# Nanobody variants against a Bacillota glyoxalase-family protein

This site asks a binder to cover aromatic rings while finding partners for exposed backbone and charges of both signs, across helices, strands and loops. The target is a Bacillota protein of the glyoxalase/bleomycin resistance protein/dioxygenase superfamily, and the binder is a nanobody. Nothing here is measured; every structure and outcome is computed.

Target sequence: MLFQRIDTVFVLVPHLETAKGWYTKVLELPVLFEDVTNNRIVLKLGETPLTLWKTDTTYESNRPPHFNFFSEDIETAHSHLRNKGVTVEAIETYDSMSSFVFYDPFGNKLEVCSF

Starting nanobody: EVQLVESGGGLVQPGGSLRLSCAASGFTFDEYAMYWVRQAPGKGLEWVAYILANDDDTYYVDSVKGRFTISRDNAKKSLYLQMNSLRAEDTAVYYCARKAPSGEDEDSNGVNGFYRGQGTLVTVSS

Folding the sequences together gives this model.
Amino acid sequence: MLFQRIDTVFVLVPHLETAKGWYTKVLELPVLFEDVTNNRIVLKLGETPLTLWKTDTTYESNRPPHFNFFSEDIETAHSHLRNKGVTVEAIETYDSMSSFVFYDPFGNKLEVCSF
Amino acid sequence: EVQLVESGGGLVQPGGSLRLSCAASGFTFDEYAMYWVRQAPGKGLEWVAYILANDDDTYYVDSVKGRFTISRDNAKKSLYLQMNSLRAEDTAVYYCARKAPSGEDEDSNGVNGFYRGQGTLVTVSS
């Protein structure tokens, strides 16, 4: 099998140091390493890290998320973000899955699920 | 209905200061992160500063760090931007903004998923 795993997921951000601050403080994702020369900061997230990638491109707030986070306690995740004033949507439940959408400072649409 | 009204713009010399204000209504202000965004002549919108509902968590675009300070007064439902050491490149229309979640109607003020006001013009010129 030529392709063995998804190595990372990217989040495009216009300002790398600002994004690092928010993602590490608000989402509590520790930095694994910084490759500022290549416009990237890699954050620890389970077995597949999240990579912040600096770009000058305009964000599209209406696109579906390219990936989602999993949380065993979606209510606590939702309350944590809401209490910080992060823009969050309501938790929705479909049979065996719950999910909600939230937004980072740059307008990136992100999603949390639980099942 | 979400309403945001900006004020405090004007003409200022390089090195000068201005303080922008935004009066918010139509939503529970202390539950939302707030933004200042700007649009320079002939350019797209640029976010400038972001503040979470608590006053300790502020974030800035690199070009304004150390010069601009975002703050809020949740009791007065007001957002502020203190702009110091102004430069010609800061010339823009400044907008107070709040993120509009998916599915909200944004026909007049919800460009790119944000509610914003009519803006206040800041001109930095000799």

Numbering runs sequentially along each chain and follows no antibody scheme. Each step makes substitutions in the parent, the best nanobody so far.

## The aromatic face and CDR3

Step 1 changes Tyr35 to Phe and Tyr50 to Met. Both tyrosines lie against target Pro105. Tyr35 hydrogen-bonds to its backbone, while Tyr50 touches and hydrogen-bonds to target Trp22. Predicted affinity stands far below the parent's. No reliable pose emerges; losing the hydroxyls may matter, but the two effects cannot be separated.

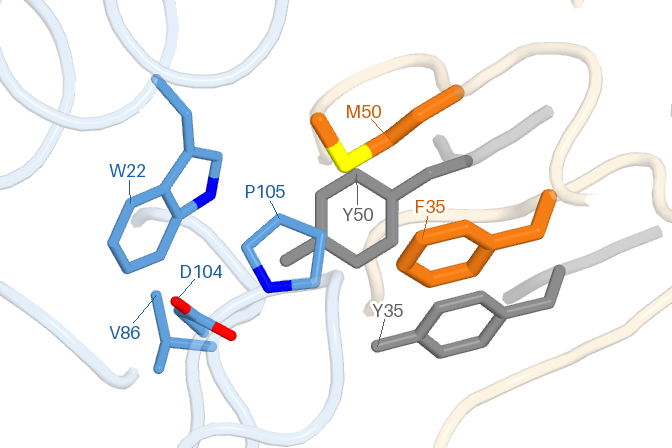
Tyr35 to Phe and Tyr50 to Met near target Trp22 and Pro105, with old side chains gray, new ones orange and target residues blue. In every panel, a dashed line is a polar contact in that particular model; the description keeps to bonds found in a majority of the models.

Step 2 changes Gly113 to Leu in CDR3, where the glycine has no lasting target contact. The computed verdict for binding is impairment. Leucine finds no steady partner either. Contacts form elsewhere, but binder Ala33 loses its bond to target Gly85, and binder Tyr50 leaves target Trp22. The added bulk may reshape the loop and shift the nanobody.

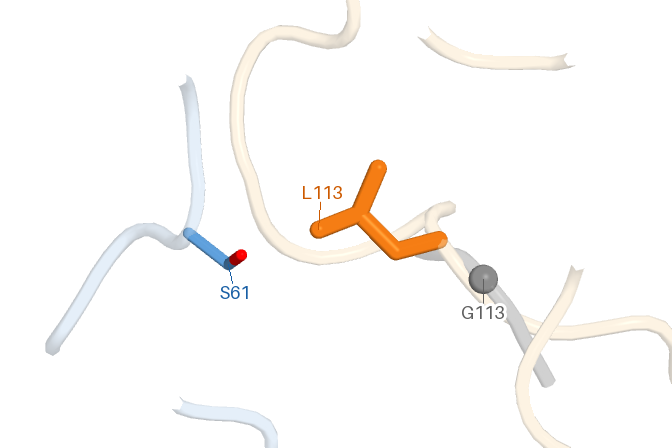
Gly113 to Leu near target Ser61.

Step 3 pairs Tyr50 to Val with Pro101 to Arg. The tyrosine meets target Trp22 and Pro105, and the CDR3 proline rests on target Thr87 and Glu89. The pair is predicted to make the binder far inferior to the parent. Without a trustworthy pose, contacts cannot explain the drop.

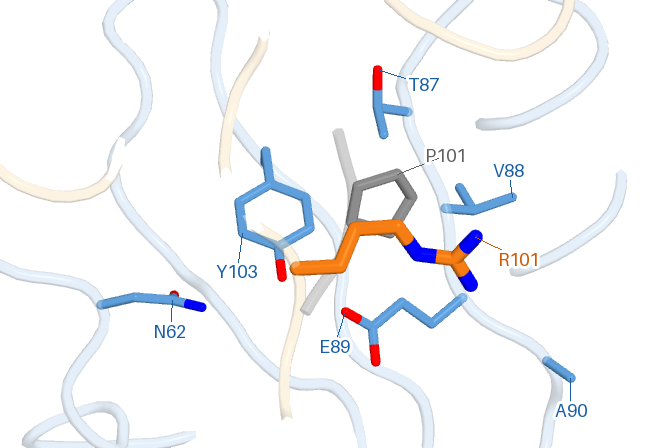
Pro101 to Arg near target Thr87, Glu89 and Tyr103.

Step 4 changes Lys99 to Val in CDR3, where the lysine lies against target Thr87 and Tyr103. This improves modelled affinity, and the variant becomes the parent. Valine keeps only the Tyr103 contact. Binder Tyr32 and Ala33 now engage target Thr87, and binder Tyr35 bonds to the backbone of target Asp104, while earlier backbone bonds to target Lys84 and Gly85 give way. Removing a long, charged side chain probably lets CDR1 settle differently.

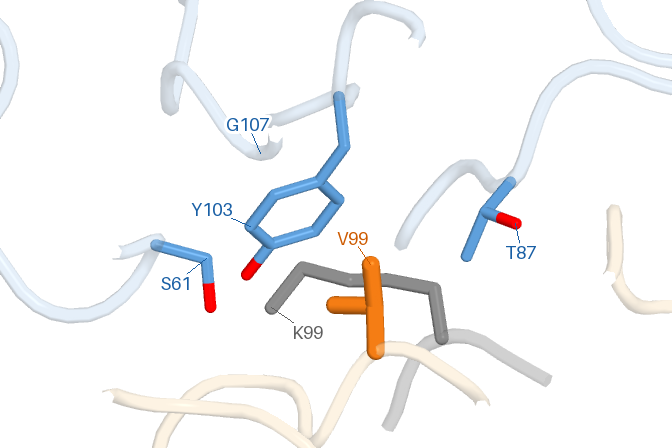
Lys99 to Val near target Thr87 and Tyr103.

## The CDR1 and CDR2 edge

Step 5 changes Tyr32 to Arg in CDR1, replacing a ring that leans on target Thr87. The nanobody ends up a weaker binder in the prediction. Arginine only grazes that threonine, suggesting that a flexible cation covers it less well than a flat ring.

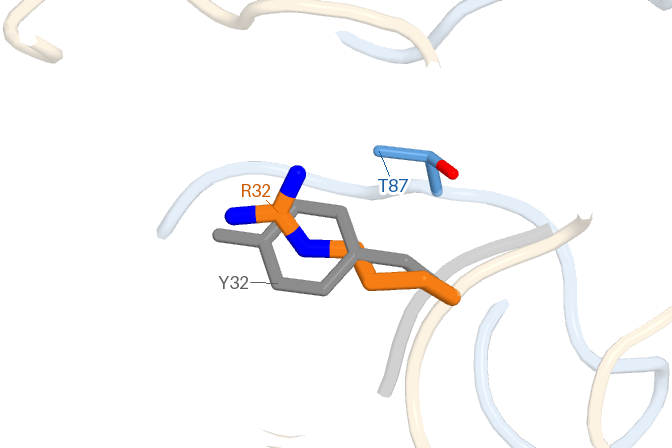
Tyr32 to Arg near target Thr87.

Step 6 combines Glu31 to Arg with Ala53 to Leu. The CDR1 glutamate forms a salt bridge with target Arg82, and the CDR2 alanine sits against target Gly85, bonded backbone to backbone. Expected affinity falls far below the parent's, and the binder cannot be placed reliably. Charge repulsion and crowding are both plausible causes.

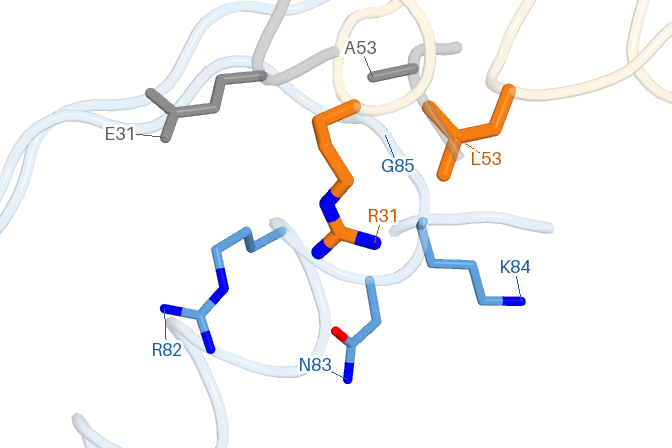
Glu31 to Arg and Ala53 to Leu near target Arg82 and Gly85.

Step 7 changes Asn54 to Leu and Asp57 to Gln in CDR2. On the target, the asparagine bonds to the Arg82 backbone and touches Gly85, while the aspartate pairs with Lys25. The predicted verdict is severe impairment. No dependable pose results, though giving up both a hydrogen-bonding amide and a negative charge could account for it.

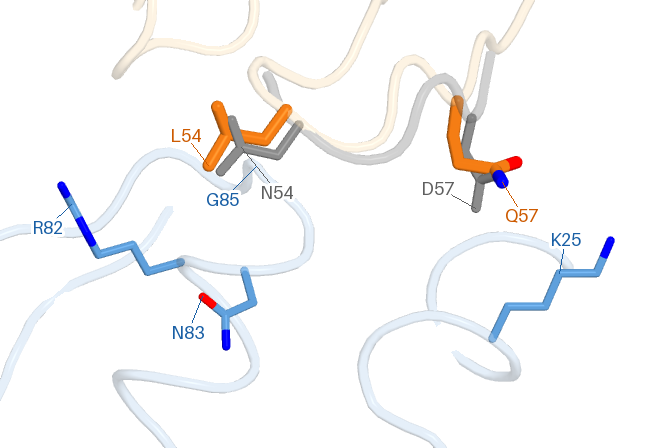
Asn54 to Leu and Asp57 to Gln near target Lys25, Arg82 and Gly85.

Step 8 changes only Asn54 to Gln, lengthening the side chain that bonds to the backbone of target Arg82. In modelled binding, the variant is inferior to the parent. Glutamine loses that bond and merely brushes target Asn83 and Gly85, so the amide's reach appears to matter.

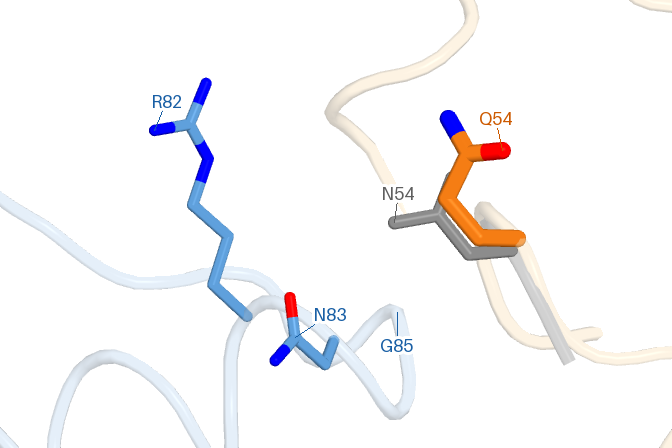
Asn54 to Gln near target Arg82, Asn83 and Gly85.

## CDR3 against the strands and loops

Step 9 pairs Asp105 to Thr with Phe114 to Trp. The aspartate scarcely reaches target Asn62, and the phenylalanine covers target Gly107. The pair improves predicted affinity, and both are carried forward. Threonine has no stable contact, while tryptophan spreads over target Tyr59, Phe106 and Gly107 and bonds to that tyrosine's backbone. The broader ring, the removed charge or both may be responsible.

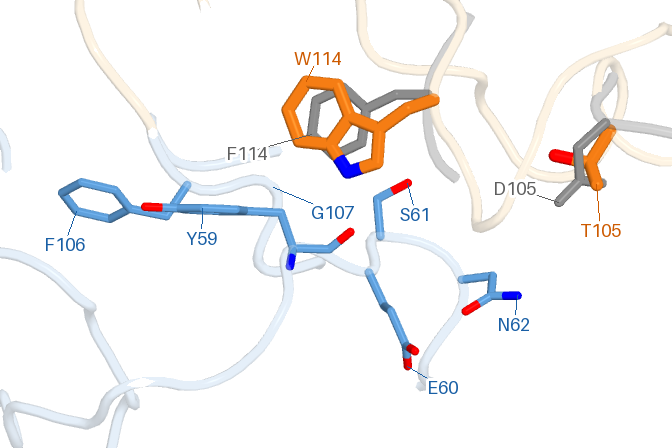
Asp105 to Thr and Phe114 to Trp near target Tyr59, Asn62, Phe106 and Gly107.

Step 10 changes Pro101 to Leu, where the proline now touches only target Glu89. The nanobody ends up a stronger binder by computation and becomes the parent. Leucine also reaches target Tyr103, binder Ser102 gains hydrogen bonds to target Glu89, and binder Glu31 regains its salt bridge. A longer nonpolar side chain and a freer backbone probably fit this patch better.

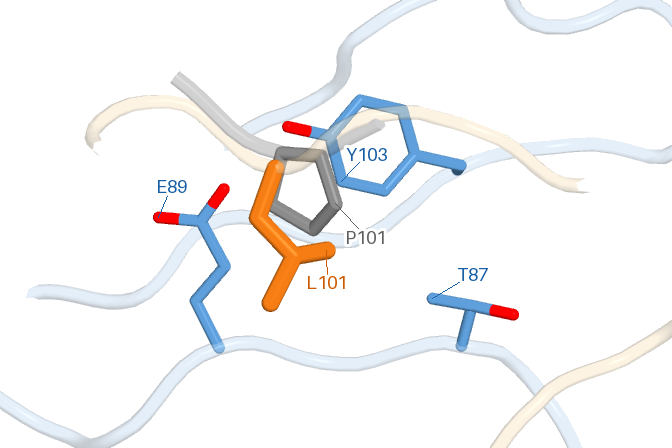
Pro101 to Leu near target Thr87, Glu89 and Tyr103.

Step 11 changes Trp114 to Thr, removing a ring that in this parent covers target Phe106 and Gly107. Predicted affinity stands about level with that of the parent, which is retained. Threonine touches target Tyr59 instead, and binder Tyr35 and Tyr50 lose some contact. The large ring seems dispensable.

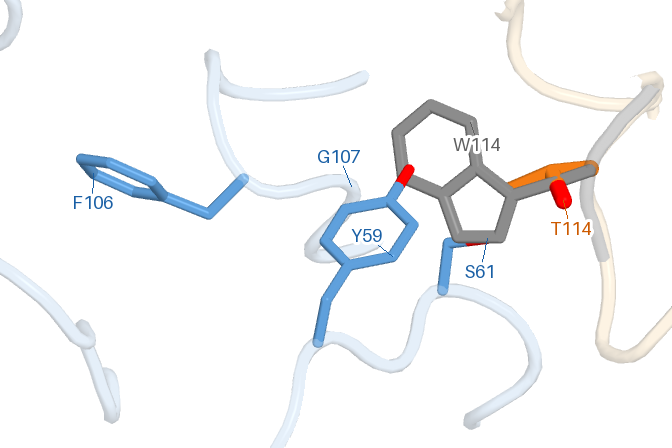
Trp114 to Thr near target Tyr59, Phe106 and Gly107.

## CDR2 beside the target tryptophan

Step 12 changes Leu52 to Gln, where the leucine lies against target Gly85 and Val86. The computed verdict is essentially no change, so the parent stays. On the target, glutamine bonds to Trp22 and the Lys84 backbone, while binder Tyr50 loses its hold on that tryptophan. The gains may simply offset the losses.

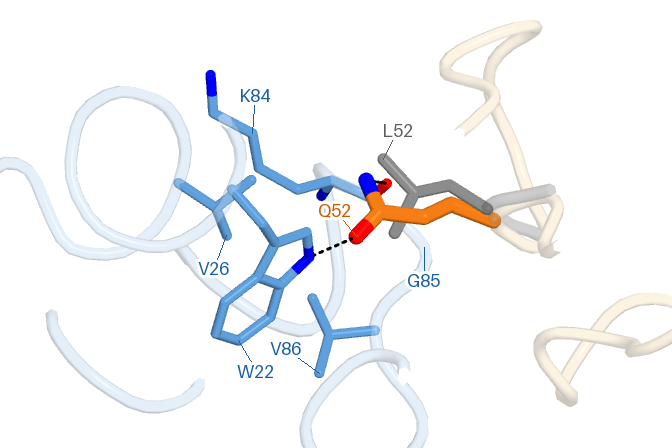
Leu52 to Gln near target Trp22, Lys84 and Gly85.

## Polar positions in CDR3

Step 13 changes Ser102 to Thr. The serine bonds through its backbone to target Glu89 and Tyr103, and through its hydroxyl to target Glu89 and Lys109. The variant is predicted to be on par with the parent and is not kept. Threonine preserves these bonds, presumably because it also carries a hydroxyl, although the salt bridge of binder Glu31 lapses.

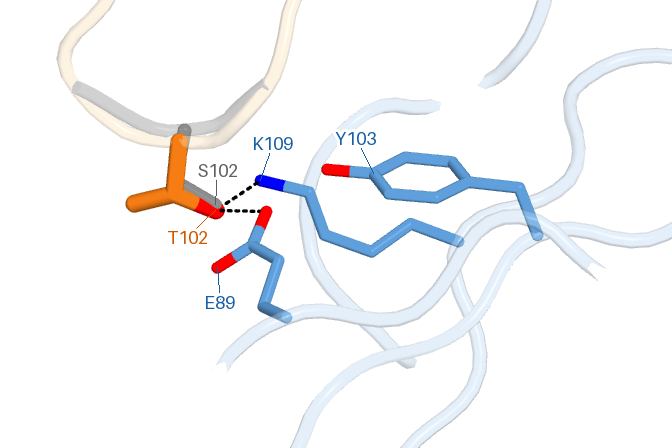
Ser102 to Thr near target Glu89, Tyr103 and Lys109.

Step 14 changes Asn109 to Gly at a position with no persistent target contact. This leaves expected affinity much as it is, and the parent stays. Glycine makes no steady contact either, consistent with a position outside the interface.

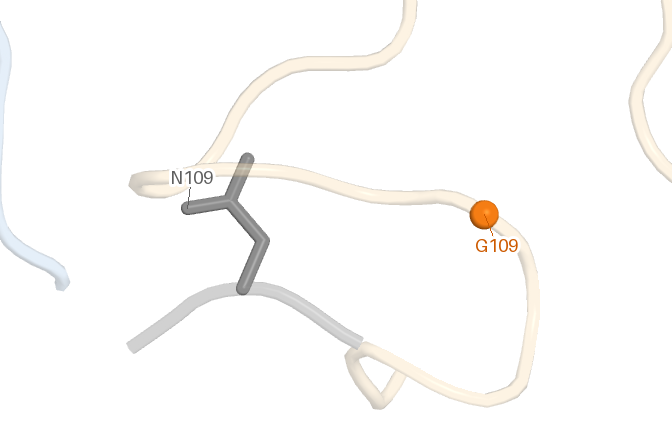
Asn109 to Gly, with the old binder overlaid on the new pose and no target residue near enough to draw.

## Across the CDR2 and CDR3 faces

Step 15 combines Tyr50 to Val with Leu101 to Phe. The tyrosine engages target Trp22 and Pro105, and the leucine target Glu89 and Tyr103. The nanobody ends up a far weaker binder in the model. Valine keeps only target Pro105, while phenylalanine adds target Thr87 and Val88. Uncovering the tryptophan is a plausible cost, but the larger ring at 101 could also disturb the fit.

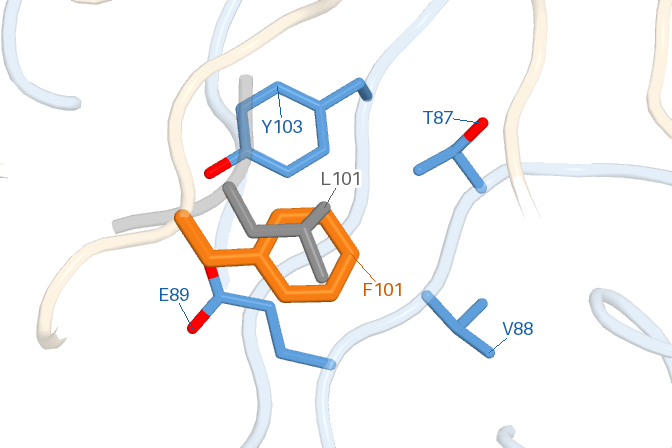
Leu101 to Phe near target Thr87, Val88, Glu89 and Tyr103.

Step 16 changes Asp57 to Arg, where the aspartate forms a salt bridge with target Lys25. Computed affinity stands far below the parent's. The bridge is gone, arginine sits close to target Lys84, and binder Tyr50 loses its hydrogen bond to target Trp22. Exchanging attraction for repulsion is the likely reason.

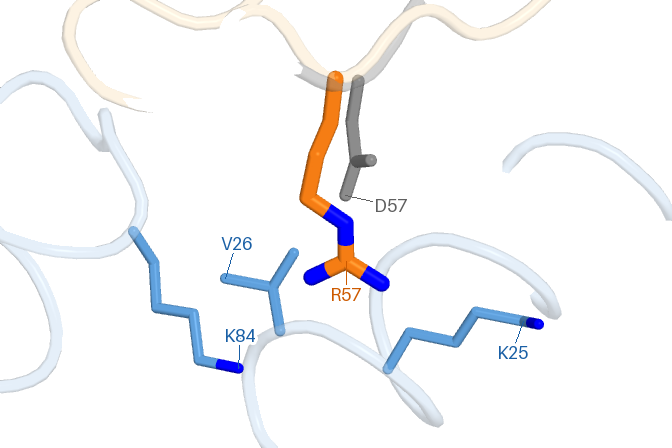
Asp57 to Arg near target Lys25 and Lys84.

Step 17 changes Trp114 to Ser, taking the ring off target Phe106 and Gly107. The predicted verdict is no appreciable change, and the parent is kept. Serine only skims target Tyr59 and Ser61, while binder Tyr59 picks up target Gly21. This tolerance hints that Asp105 to Thr contributes to the gain in step 9, though it is never tested alone.

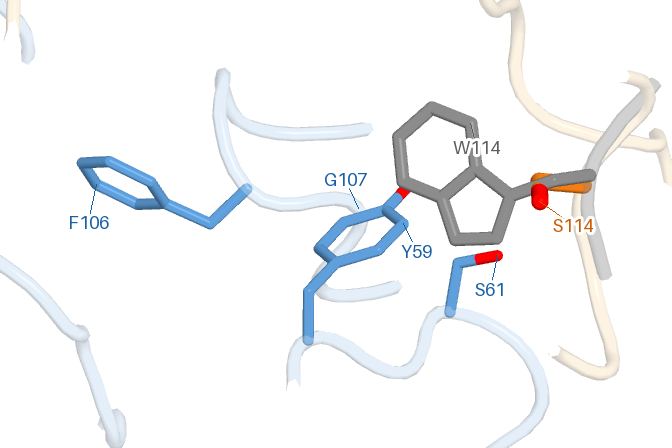
Trp114 to Ser near target Tyr59, Ser61, Phe106 and Gly107.

Step 18 changes binder Tyr50 to His and Tyr59 to Leu. The first contacts target Trp22 and Pro105, the second target Thr18 and Trp22. In predicted binding, the variant is far inferior to the parent. Histidine retains only target Pro105. Leucine keeps the old partners and also reaches that proline, but binder framework residues Trp47 and Tyr60 lose target Thr18. Together, the smaller side chains may seat the nanobody poorly against this helix.

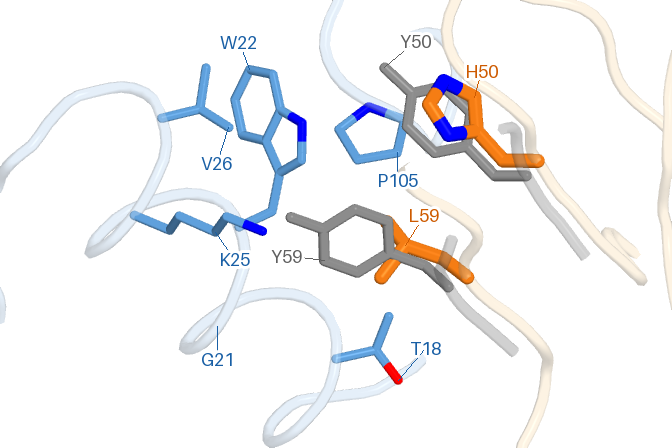
Tyr50 to His and Tyr59 to Leu near target Thr18, Trp22 and Pro105.

## The whole interface

The best design comes from step 10 and carries Lys99 to Val, Pro101 to Leu, Asp105 to Thr and Phe114 to Trp. It is predicted to bind far better than the start, with a confidently modelled interface.

Final nanobody: EVQLVESGGGLVQPGGSLRLSCAASGFTFDEYAMYWVRQAPGKGLEWVAYILANDDDTYYVDSVKGRFTISRDNAKKSLYLQMNSLRAEDTAVYYCARVALSGETEDSNGVNGWYRGQGTLVTVSS

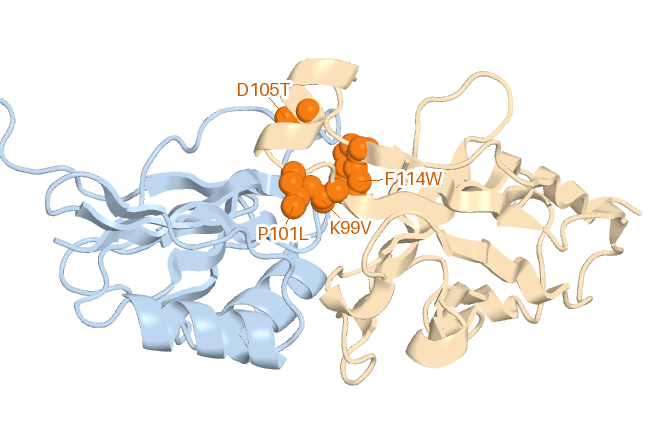
The final complex, with the target pale blue, the binder pale orange and side chains that differ from the start as orange spheres.

The predictions favor aliphatic side chains at binder positions 99 and 101 against target Tyr103, and a small hydroxyl-bearing residue at 102 between target Glu89 and Lys109. They favor an acid at binder position 57 facing target Lys25, asparagine at 54 beside the target backbone, and tyrosine at 32 over target Thr87. Binder Tyr50 looks worth keeping against target Trp22 and Pro105, since every replacement fares much worse, though always alongside another substitution. Evidence for binder Glu31, Tyr35, Ala53 and Tyr59 likewise comes only from pairs.

Binder positions 52, 109 and 114 tolerate the alternatives tried singly. The predictions argue against positive charge at 32, 57 or 99, a longer amide at 54, and a bulky residue in place of binder Gly113.